The surface that this binder covers belongs to a Ras-associating domain-containing protein from Psathyrellaceae, and it combines exposed strand edges with the loops beside them. The binder is a nanobody, a single antibody domain that makes contact mostly through its three variable loops, CDR1 to CDR3. Everything reported here is computed, not measured: each change is judged from a predicted structure of the complex and a score of its interface. Residues are numbered sequentially along each chain as shown.

Target sequence: MPSASHNPLPLVRIVATWNGEEYAIVDLTGTCAGSKIRDQILYKLQVPLESRADYFIYLSEIGSLAIGTPLNDEQLYYVCAERGDPSGSLKFFVSKSAYM

Starting nanobody sequence: QVQLQESGGGLVQAGGSLRLSCTYSGQTSNIFMMGWFRQAPGKERETVATIIWESGSAQYADAVKGRFTISRDNAKDTVYLEMNSLKPEDTAVYYCASLVERDGIIKFENWGQGTQVTVSS

Predicted complex (target, then binder):
């Protein structure tokens, strides 16, 4: 099922980590769907295409790994649109295991 | 490579203030961010505050928001942590660290040796 297409993101860079120690910078400028955002994050973290459905993406901040529940594609798009910036301030945590 | 040295730690009563300094030298061109981290006895090291090098944008751990301020003074080659309204729970060794970017990946590069902050009740 295709994800909804939205306005392309403006100049947005995020950082993503699976361990809180190394962060991949992901340029999301021009991306128009949460499914594409998810694909770009997982690609940058070197997750094989066939495994991507097994991974969860969470918001993250200083002092935390996962915050809240996993983001679905719509939530992922809107958080990037609302809170994304060119400086990489918006952070995501990625895990194969569901966090509670 | 950048070299880091912390100073400004000490003993202070609860409610008091301290300013920590992290003096940096050497190559700074690949720094993505610098930050303050702390470790109390028996606990894991935790992030306190970070500053993105290019933009100056700061982020803080929830436990210190509103009380601590990270800033950078390029003229003095120093990153500061202003700590106000200190609590006994803030007692820890405080470290400054640099994170560098290479090929789209950000990693810790260098750590200072740490400065002790002790907050008495």
């Amino acid at each position: 099922m295709p994800s909804a297409s939205h306005n392309p993101l403006p100049l947005v860079r995020i950082v993503a980590t699976w361990n809180g120690e190394e962060y991949a910078i992901v340029d999301l400028t021009g991306t128009c769907a949460g499914s594409k955002i998810r694909d770009q994050i997982l690609y940058k973290l070197q997750v094989p295409l066939e495994s991507r459905a097994d991974y969860f993406i969470y918001l993250s901040e200083i002092g935390s790994l996962a915050i809240g529940t996993p983001l679905n594609d719509e939530q992922l798009y809107y958080v990037c649109a609302e809170r994304g910036d060119p400086s990489g301030s918006l952070k995501f945590f990625v895990s194969k295991s569901a966090y509670m | 490579q950048v070299q880091l040295q912390e100073s400004g730690g000490g003993l202070v009563q609860a409610g008091g203030s301290l300013r920590l300094s992290c003096t940096y030298s050497g190559q700074t061109s690949n720094i993505f961010m610098m930050g303050w981290f702390r470790q109390a006895p028996g606990k894991e090291r935790e992030t306190v505050a970070t500053i993105i090098w290019e933009s100056g944008s700061a982020q803080y751990a929830d436990a210190v928001k509103g009380r601590f301020t990270i800033s950078r003074d390029n003229a003095k080659d120093t990153v500061y942590l202003e700590m106000n309204s200190l609590k006994p729970e803030d007692t820890a060794v405080y470290y400054c660290a640099s994170l560098v970017e290479r090929d789209g990946i950000i990693k810790f590069e260098n750590w200072g040796q740490g400065t002790q902050v002790t907050v008495s009740s």

On the target, the site includes strand residues Arg13, Val15, Ala24, Ile25 and Lys91, the loop Gly20 to Tyr23, a second loop around Ile62, and a third at Ser87 to Ser89. The nanobody's CDR3 runs along the first of these regions. Its Ile106 lies against target Val15, Tyr23 and Ile25 and pairs through its backbone with Tyr23, while Gly104 pairs in the same way with Ile25. From CDR2, Ile52 rests on Ser87 and Ser89, Ser55 hydrogen-bonds to Ser87, and Gln59 hydrogen-bonds to Lys91 and the backbone of Ser89. This is the first working design.

The first variant carries Ile105→Met in CDR3. The modeled complex suggests that this substitution loosens binding to the target relative to the working design. Ile105 sits against target Ala24, whereas Met105 has no reliably predicted position. Methionine is longer and more flexible than isoleucine, so a poorer fit in this spot is a plausible reason. The working design stays as it is.

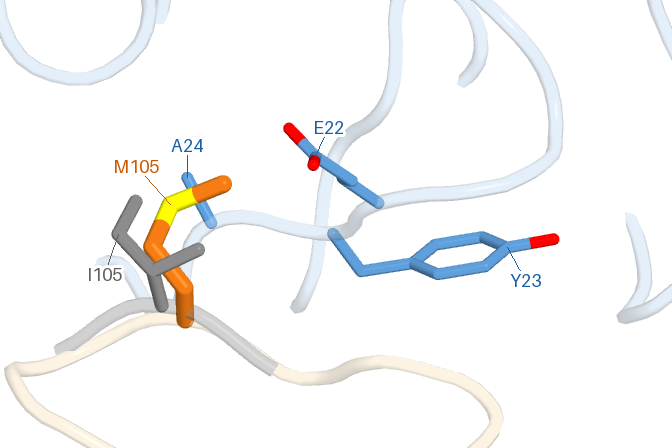
Ile105→Met, with the old side chain in gray, the new one in orange and target residues Glu22, Tyr23 and Ala24 in blue. In every panel, a dashed line is a polar contact in that particular model; the text counts only contacts that most of the models share.

The next variant carries Ser55→Gly in CDR2. It should bind the target less avidly than the working design. Ser55 hydrogen-bonds to target Ser87, and the model gives no dependable placement for Gly55. Glycine has no side chain and so no hydroxyl to offer, and the loss of that polar group probably contributes. Ser55 is retained.

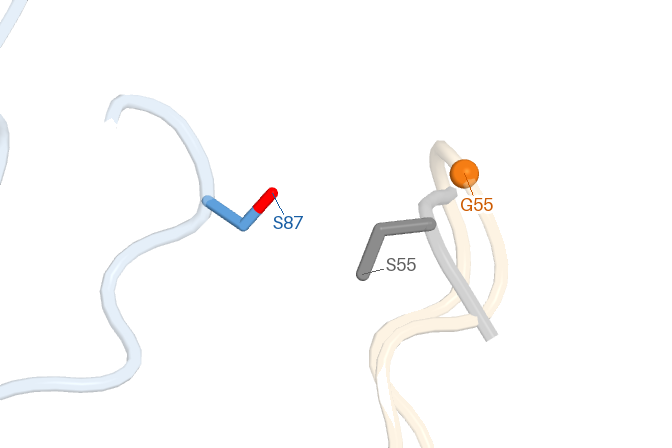
Ser55→Gly beside target residue Ser87.

In CDR2 again, the substitution is Ile52→Leu. It likely disfavors complex formation compared with the working design. Ile52 rests on target Ser87 and Ser89, and Leu52 cannot be placed with confidence. The two side chains are equally greasy and equal in size but branch at different points, so shape, not polarity, is the likelier issue. Ile52 remains.

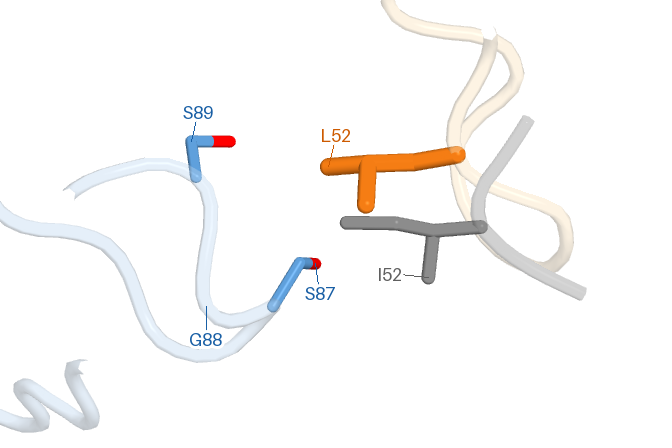
Ile52→Leu near target residues Ser87, Gly88 and Ser89.

Position 55 is tested a second time, with Ser55→Glu. Under this substitution, predicted affinity for the target goes down from that of the working design. The serine's hydrogen bond to target Ser87 is the contact at stake, and the model does not settle where Glu55 goes. Glutamate is polar, but it is also larger and negatively charged, and a small hydroxyl may simply suit this place better. The serine stays.

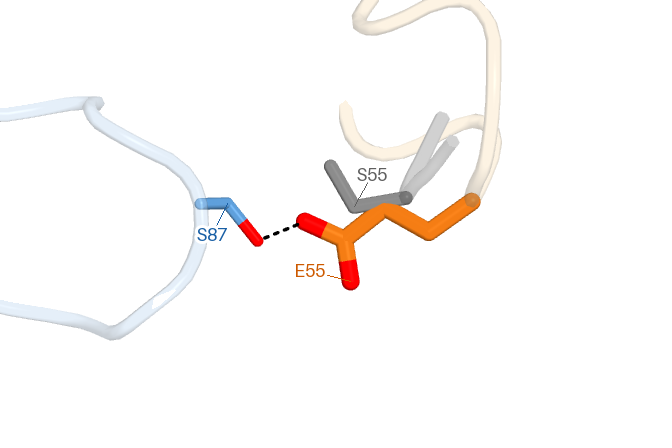
Ser55→Glu beside target residue Ser87.

The following variant carries Thr50→Met, also in CDR2. Logged as a prediction, affinity for the target: improved over the working design. Thr50 only grazes target Ile62, while Met50 lies firmly against it, and the nanobody's Gln59 now reaches Ile62 as well. Ile52 gives up its contact with Ser87 in exchange. A long nonpolar side chain meeting a nonpolar isoleucine is the likely source of the gain. Met50 is carried forward into the working design.

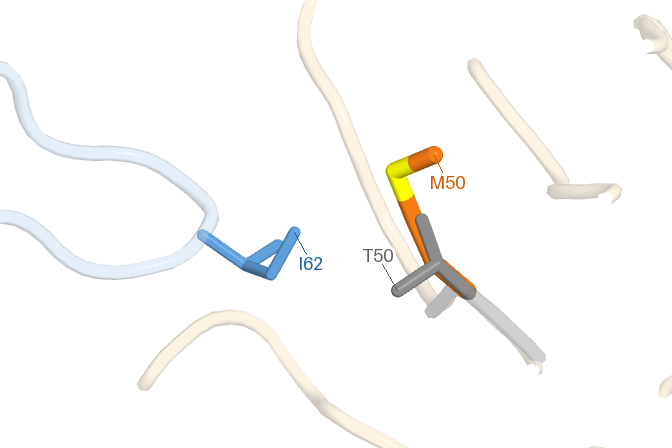
Thr50→Met facing target residue Ile62.

Attention moves to CDR1 with Phe32→Leu. The modeled complex suggests that this substitution loosens binding to the target by a wide margin. In the working design, Phe32 covers target Val15 and Ile25, and Leu32 has no trustworthy position. Leucine keeps the nonpolar character but lacks the aromatic ring, which suggests that the ring itself matters here. Phe32 is kept.

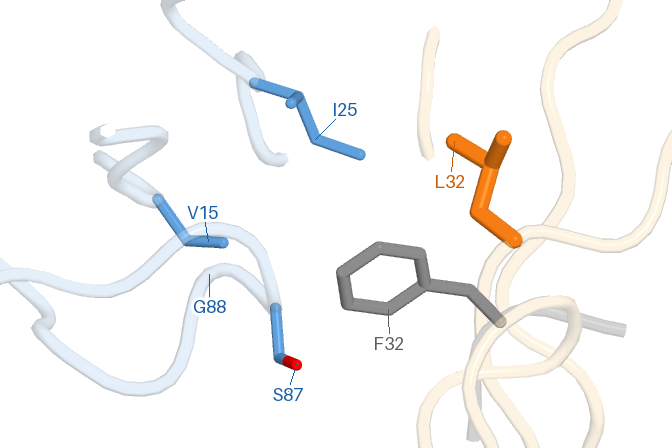
Phe32→Leu near target residues Val15, Ile25, Ser87 and Gly88.

CDR3 position 105 is revisited with Ile105→Val. The binder with this substitution should attach to the target less avidly than the working design. Ile105 touches target Ala24, and the model leaves the placement of Val105 uncertain. Valine is branched like isoleucine but one carbon shorter, so a slightly underfilled contact may be the cause. Isoleucine therefore stays at 105.

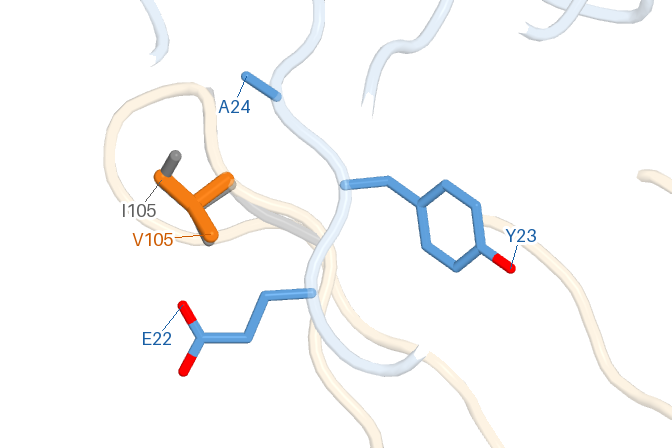
Ile105→Val near target residues Glu22, Tyr23 and Ala24.

At position 52 the substitution is now Ile52→Tyr. It likely disfavors complex formation relative to the working design. Ile52 rests on target Ser89, and Tyr52 appears to do more: it touches both Gly88 and Ser89, and its side chain hydrogen-bonds to the backbone of Gly88. The contacts therefore do not explain the result, which shows that a longer list of contacts need not mean a better predicted interface. Ile52 is retained.

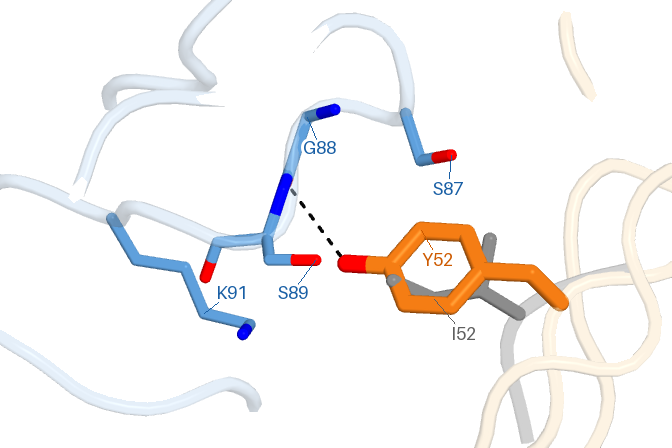
Ile52→Tyr near target residues Ser87, Gly88, Ser89 and Lys91.

The next variant carries Ile106→Tyr in CDR3. Under this substitution, predicted affinity for the target goes down sharply. Ile106 pairs through its backbone with target Tyr23 and lies against Tyr23 and Ile25, but no firm position emerges for Tyr106. Tyrosine is much bulkier than isoleucine, and this close to the target strand there may be no room for it. The working design is unchanged.

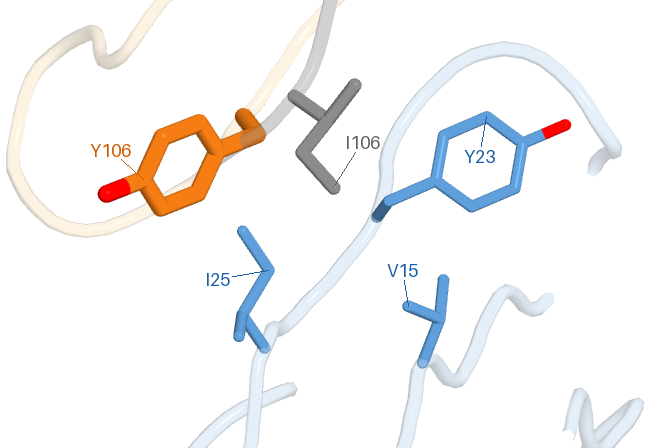
Ile106→Tyr near target residues Val15, Tyr23 and Ile25.

Position 32 in CDR1 is tested again, with Phe32→Arg. Logged as a prediction, affinity for the target: much worsened against the working design. Phe32 covers the nonpolar side chains of target Val15 and Ile25, and the model cannot fix Arg32 in place. Arginine brings a positive charge and no aromatic ring to a largely nonpolar contact, a likely mismatch. Phenylalanine stays.

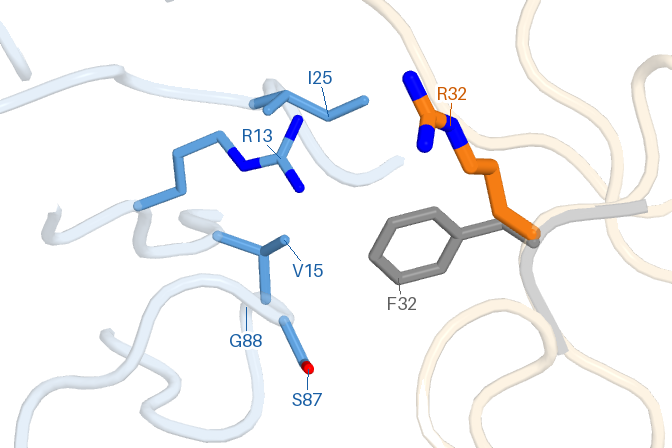
Phe32→Arg near target residues Arg13, Val15, Ile25, Ser87 and Gly88.

At CDR3 position 106, the substitution is Ile106→Ser. The modeled complex suggests that it tightens binding to the target beyond the working design. Ser106 keeps the backbone pairing with target Tyr23 but drops the side-chain contacts with Tyr23 and Ile25, and Gly104 loses its backbone pairing with Ile25. In return, the nanobody's Met33 and Met50 settle against Tyr23, and its Arg45 forms a salt bridge with target Glu21. The smaller side chain may let these neighbors come closer. Ser106 joins Met50 in the working design.

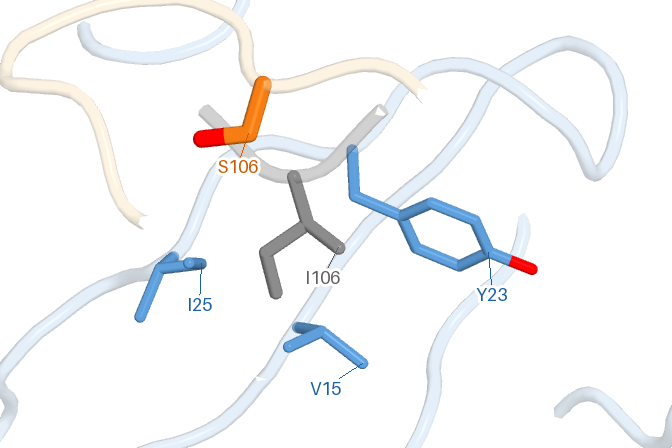
Ile106→Ser near target residues Val15, Tyr23 and Ile25.

Three substitutions come together in the next variant: Ser57→Met in CDR2, with Ile105→Thr and Phe108→His in CDR3. The binder carrying them should hold the target far less avidly than the working design. Ser57 hardly meets target Ser89, but Ile105 lies against Glu22 and Leu45, and Phe108 pairs through its backbone with Glu21 while covering Glu21 and Tyr23. None of the three new residues has a confident position. Losing nonpolar surface at 105 and 108 may well contribute, though the shares cannot be separated. None of the three is adopted.

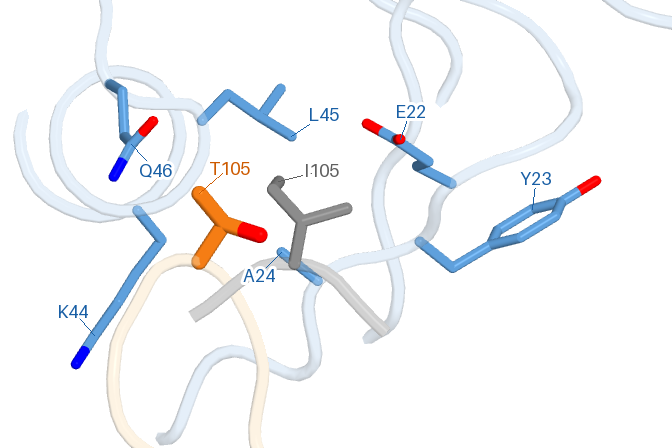
Ile105→Thr near target residues Glu22, Tyr23, Ala24, Lys44, Leu45 and Gln46.

The variant that follows carries Phe32→Tyr in CDR1. This substitution likely leaves complex formation about where the working design has it. Phe32 touches target Arg13, Val15 and Ile25. Tyr32 keeps the contacts with Val15 and Ile25, loses the one with Arg13, and adds a side-chain hydrogen bond to the backbone of Ser87, while the nanobody's Trp111 gains a contact with Glu21. Tyrosine preserves the aromatic ring, which probably explains why so little changes. The working design keeps Phe32.

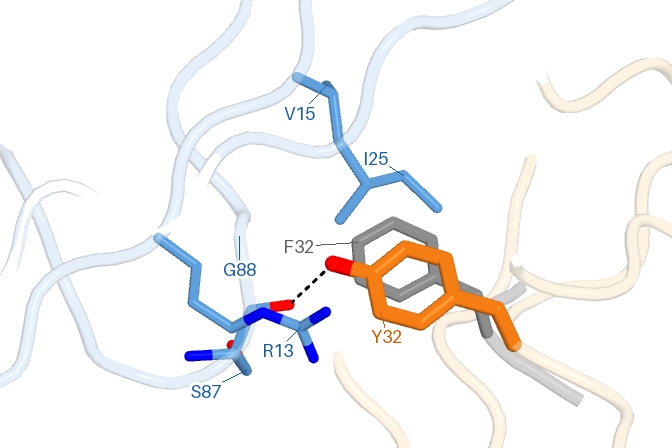
Phe32→Tyr near target residues Arg13, Val15, Ile25, Ser87 and Gly88.

Another triple variant combines Met50→Thr in CDR2 with Leu99→Ala and Ser106→Gly in CDR3. Under these substitutions, predicted affinity for the target goes down markedly. Met50 touches target Tyr23 and Ile62, and Leu99 touches Tyr23; their smaller replacements make no steady contact. Gly106 still pairs through its backbone with Tyr23, and Gly104 regains its pairing with Ile25, but Asp103 loses a backbone hydrogen bond to Lys44. The lost nonpolar contact is a reasonable suspect, with no way to apportion the blame. The working design is unaltered.

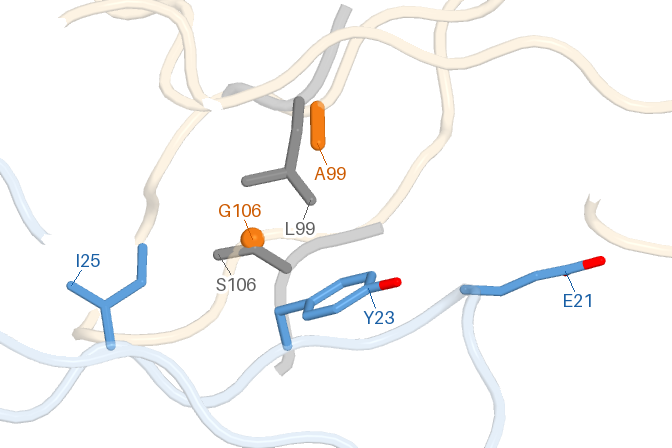
Ser106→Gly and Leu99→Ala near target residues Glu21, Tyr23 and Ile25.

The next variant joins Phe32→Tyr in CDR1 to Asp103→Pro and Gly104→Ser in CDR3. Logged as a prediction, affinity for the target: improved over the working design. Tyr32 touches Arg13, Val15 and Ile25 and hydrogen-bonds to the backbone of Ser87. Pro103 preserves the backbone hydrogen bond to Lys44. Gly104 scarcely meets the target, whereas the side chain of Ser104 hydrogen-bonds to Gln46 and the backbone of Lys44. Since Phe32→Tyr alone changes little, the gain probably depends on the CDR3 pair, whose members are not tested apart. All three are carried forward.

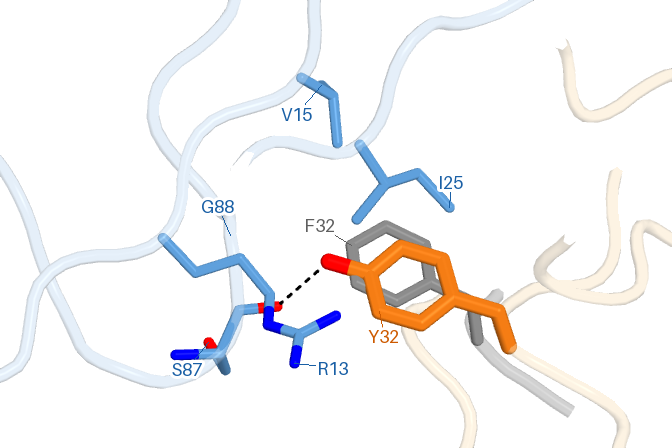
Phe32→Tyr, from the variant that also carries Asp103→Pro and Gly104→Ser, near target residues Arg13, Val15, Ile25, Ser87 and Gly88.

Position 106 returns with Ser106→Thr. The modeled complex suggests that this substitution greatly loosens binding to the target. Thr106 keeps the backbone pairing with target Tyr23 and even adds a side-chain contact with it. Elsewhere, however, Met33 leaves Tyr23, the salt bridge from Arg45 to Glu21 disappears, and Ser104 loses its bond to the Lys44 backbone. Threonine is only one methyl group larger than serine, and that extra bulk may be enough to disturb the neighbors. Ser106 stays.

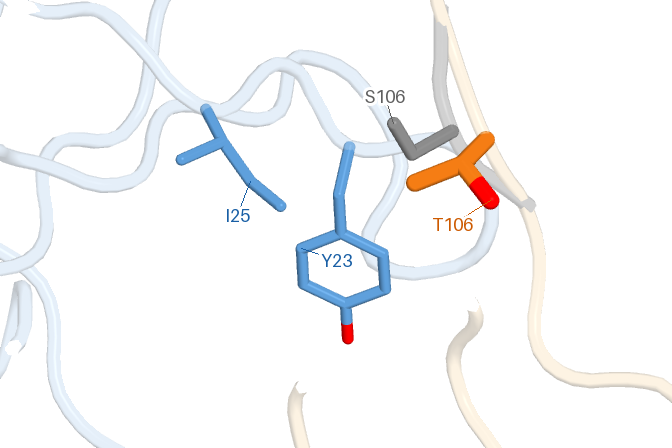
Ser106→Thr near target residues Tyr23 and Ile25.

In CDR2, the substitution is Ile52→Thr. The binder with it should bind the target much less avidly than the working design. Ile52 lies against target Ser87, which Thr52 barely reaches, and both Phe108 and Trp111 lose their contacts with Glu21. Threonine is smaller and more polar than isoleucine, so weaker nonpolar contact is a likely part of the cause. Isoleucine holds its place.

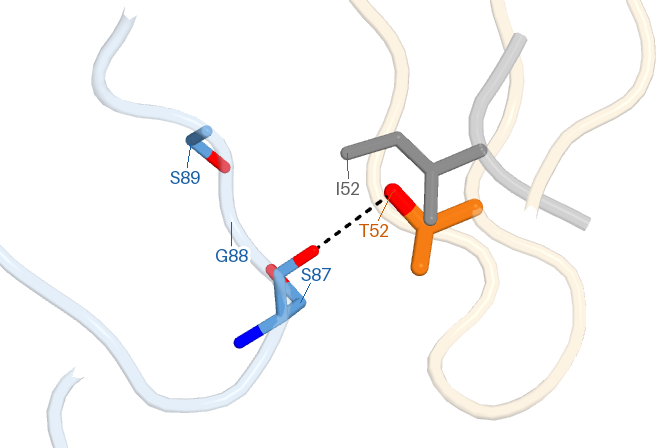
Ile52→Thr near target residues Ser87, Gly88 and Ser89.

CDR1 then receives Tyr32→Arg. This substitution likely disfavors complex formation strongly against the working design. Arg32 keeps the contact with target Ile25 and the hydrogen bond to the Ser87 backbone, but it loses Val15 and places its positive charge close to that of Arg13. Met33 also leaves Tyr23, and the salt bridge from Lys65 to Glu61 is gone. Repulsion between like charges, together with the missing ring, is the probable reason. Tyr32 remains.

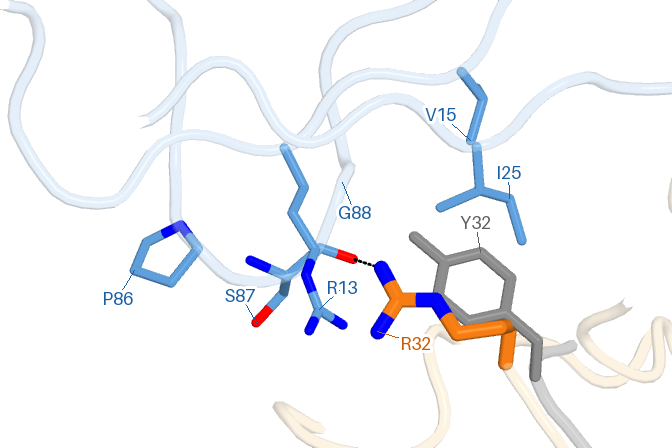
Tyr32→Arg near target residues Arg13, Val15, Ile25, Pro86, Ser87 and Gly88.

The best design overall is therefore the one carrying Phe32→Tyr, Thr50→Met, Asp103→Pro, Gly104→Ser and Ile106→Ser. It is predicted to bind far better than the starting nanobody, although confidence in its modeled interface is only moderate.

Sequence of the best design: QVQLQESGGGLVQAGGSLRLSCTYSGQTSNIYMMGWFRQAPGKERETVAMIIWESGSAQYADAVKGRFTISRDNAKDTVYLEMNSLKPEDTAVYYCASLVERPSISKFENWGQGTQVTVSS

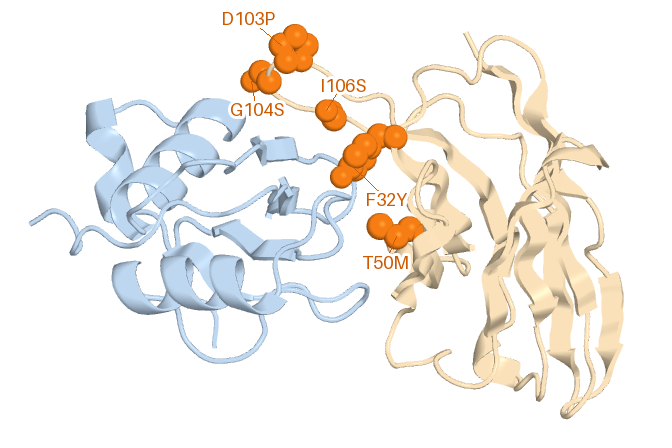
The whole complex of the best design, with the target in pale blue, the binder in pale orange and the side chains that differ from the start as orange spheres.

Taken together, the predictions favor a binder that meets this target with an aromatic side chain at position 32, over Val15 and Ile25. Phenylalanine and tyrosine perform about equally there, while leucine and arginine fare far worse, and a positive charge is best kept away from Arg13. At position 50, a long nonpolar side chain such as methionine suits Ile62. Position 52 favors isoleucine over leucine, tyrosine and threonine, and position 55 favors a small hydroxyl-bearing serine over glycine or glutamate.

In CDR3, position 106 calls for a small side chain beside Tyr23: serine outperforms isoleucine, and the larger tyrosine and threonine are both costly. Glycine there is seen only alongside other changes, so its own effect is unknown. Isoleucine is the safest choice at 105, since methionine and valine are each worse, while threonine is tested only in a combination. Proline at 103 with serine at 104 looks favorable as a pair near Lys44 and Gln46. Leu99 and Phe108 both touch Tyr23 and are sensibly kept nonpolar, though the evidence for each comes from a combined variant. Above all, the predictions advise against judging a substitution by its own contacts alone, because some residues that gain contacts still weaken the predicted interface as a whole.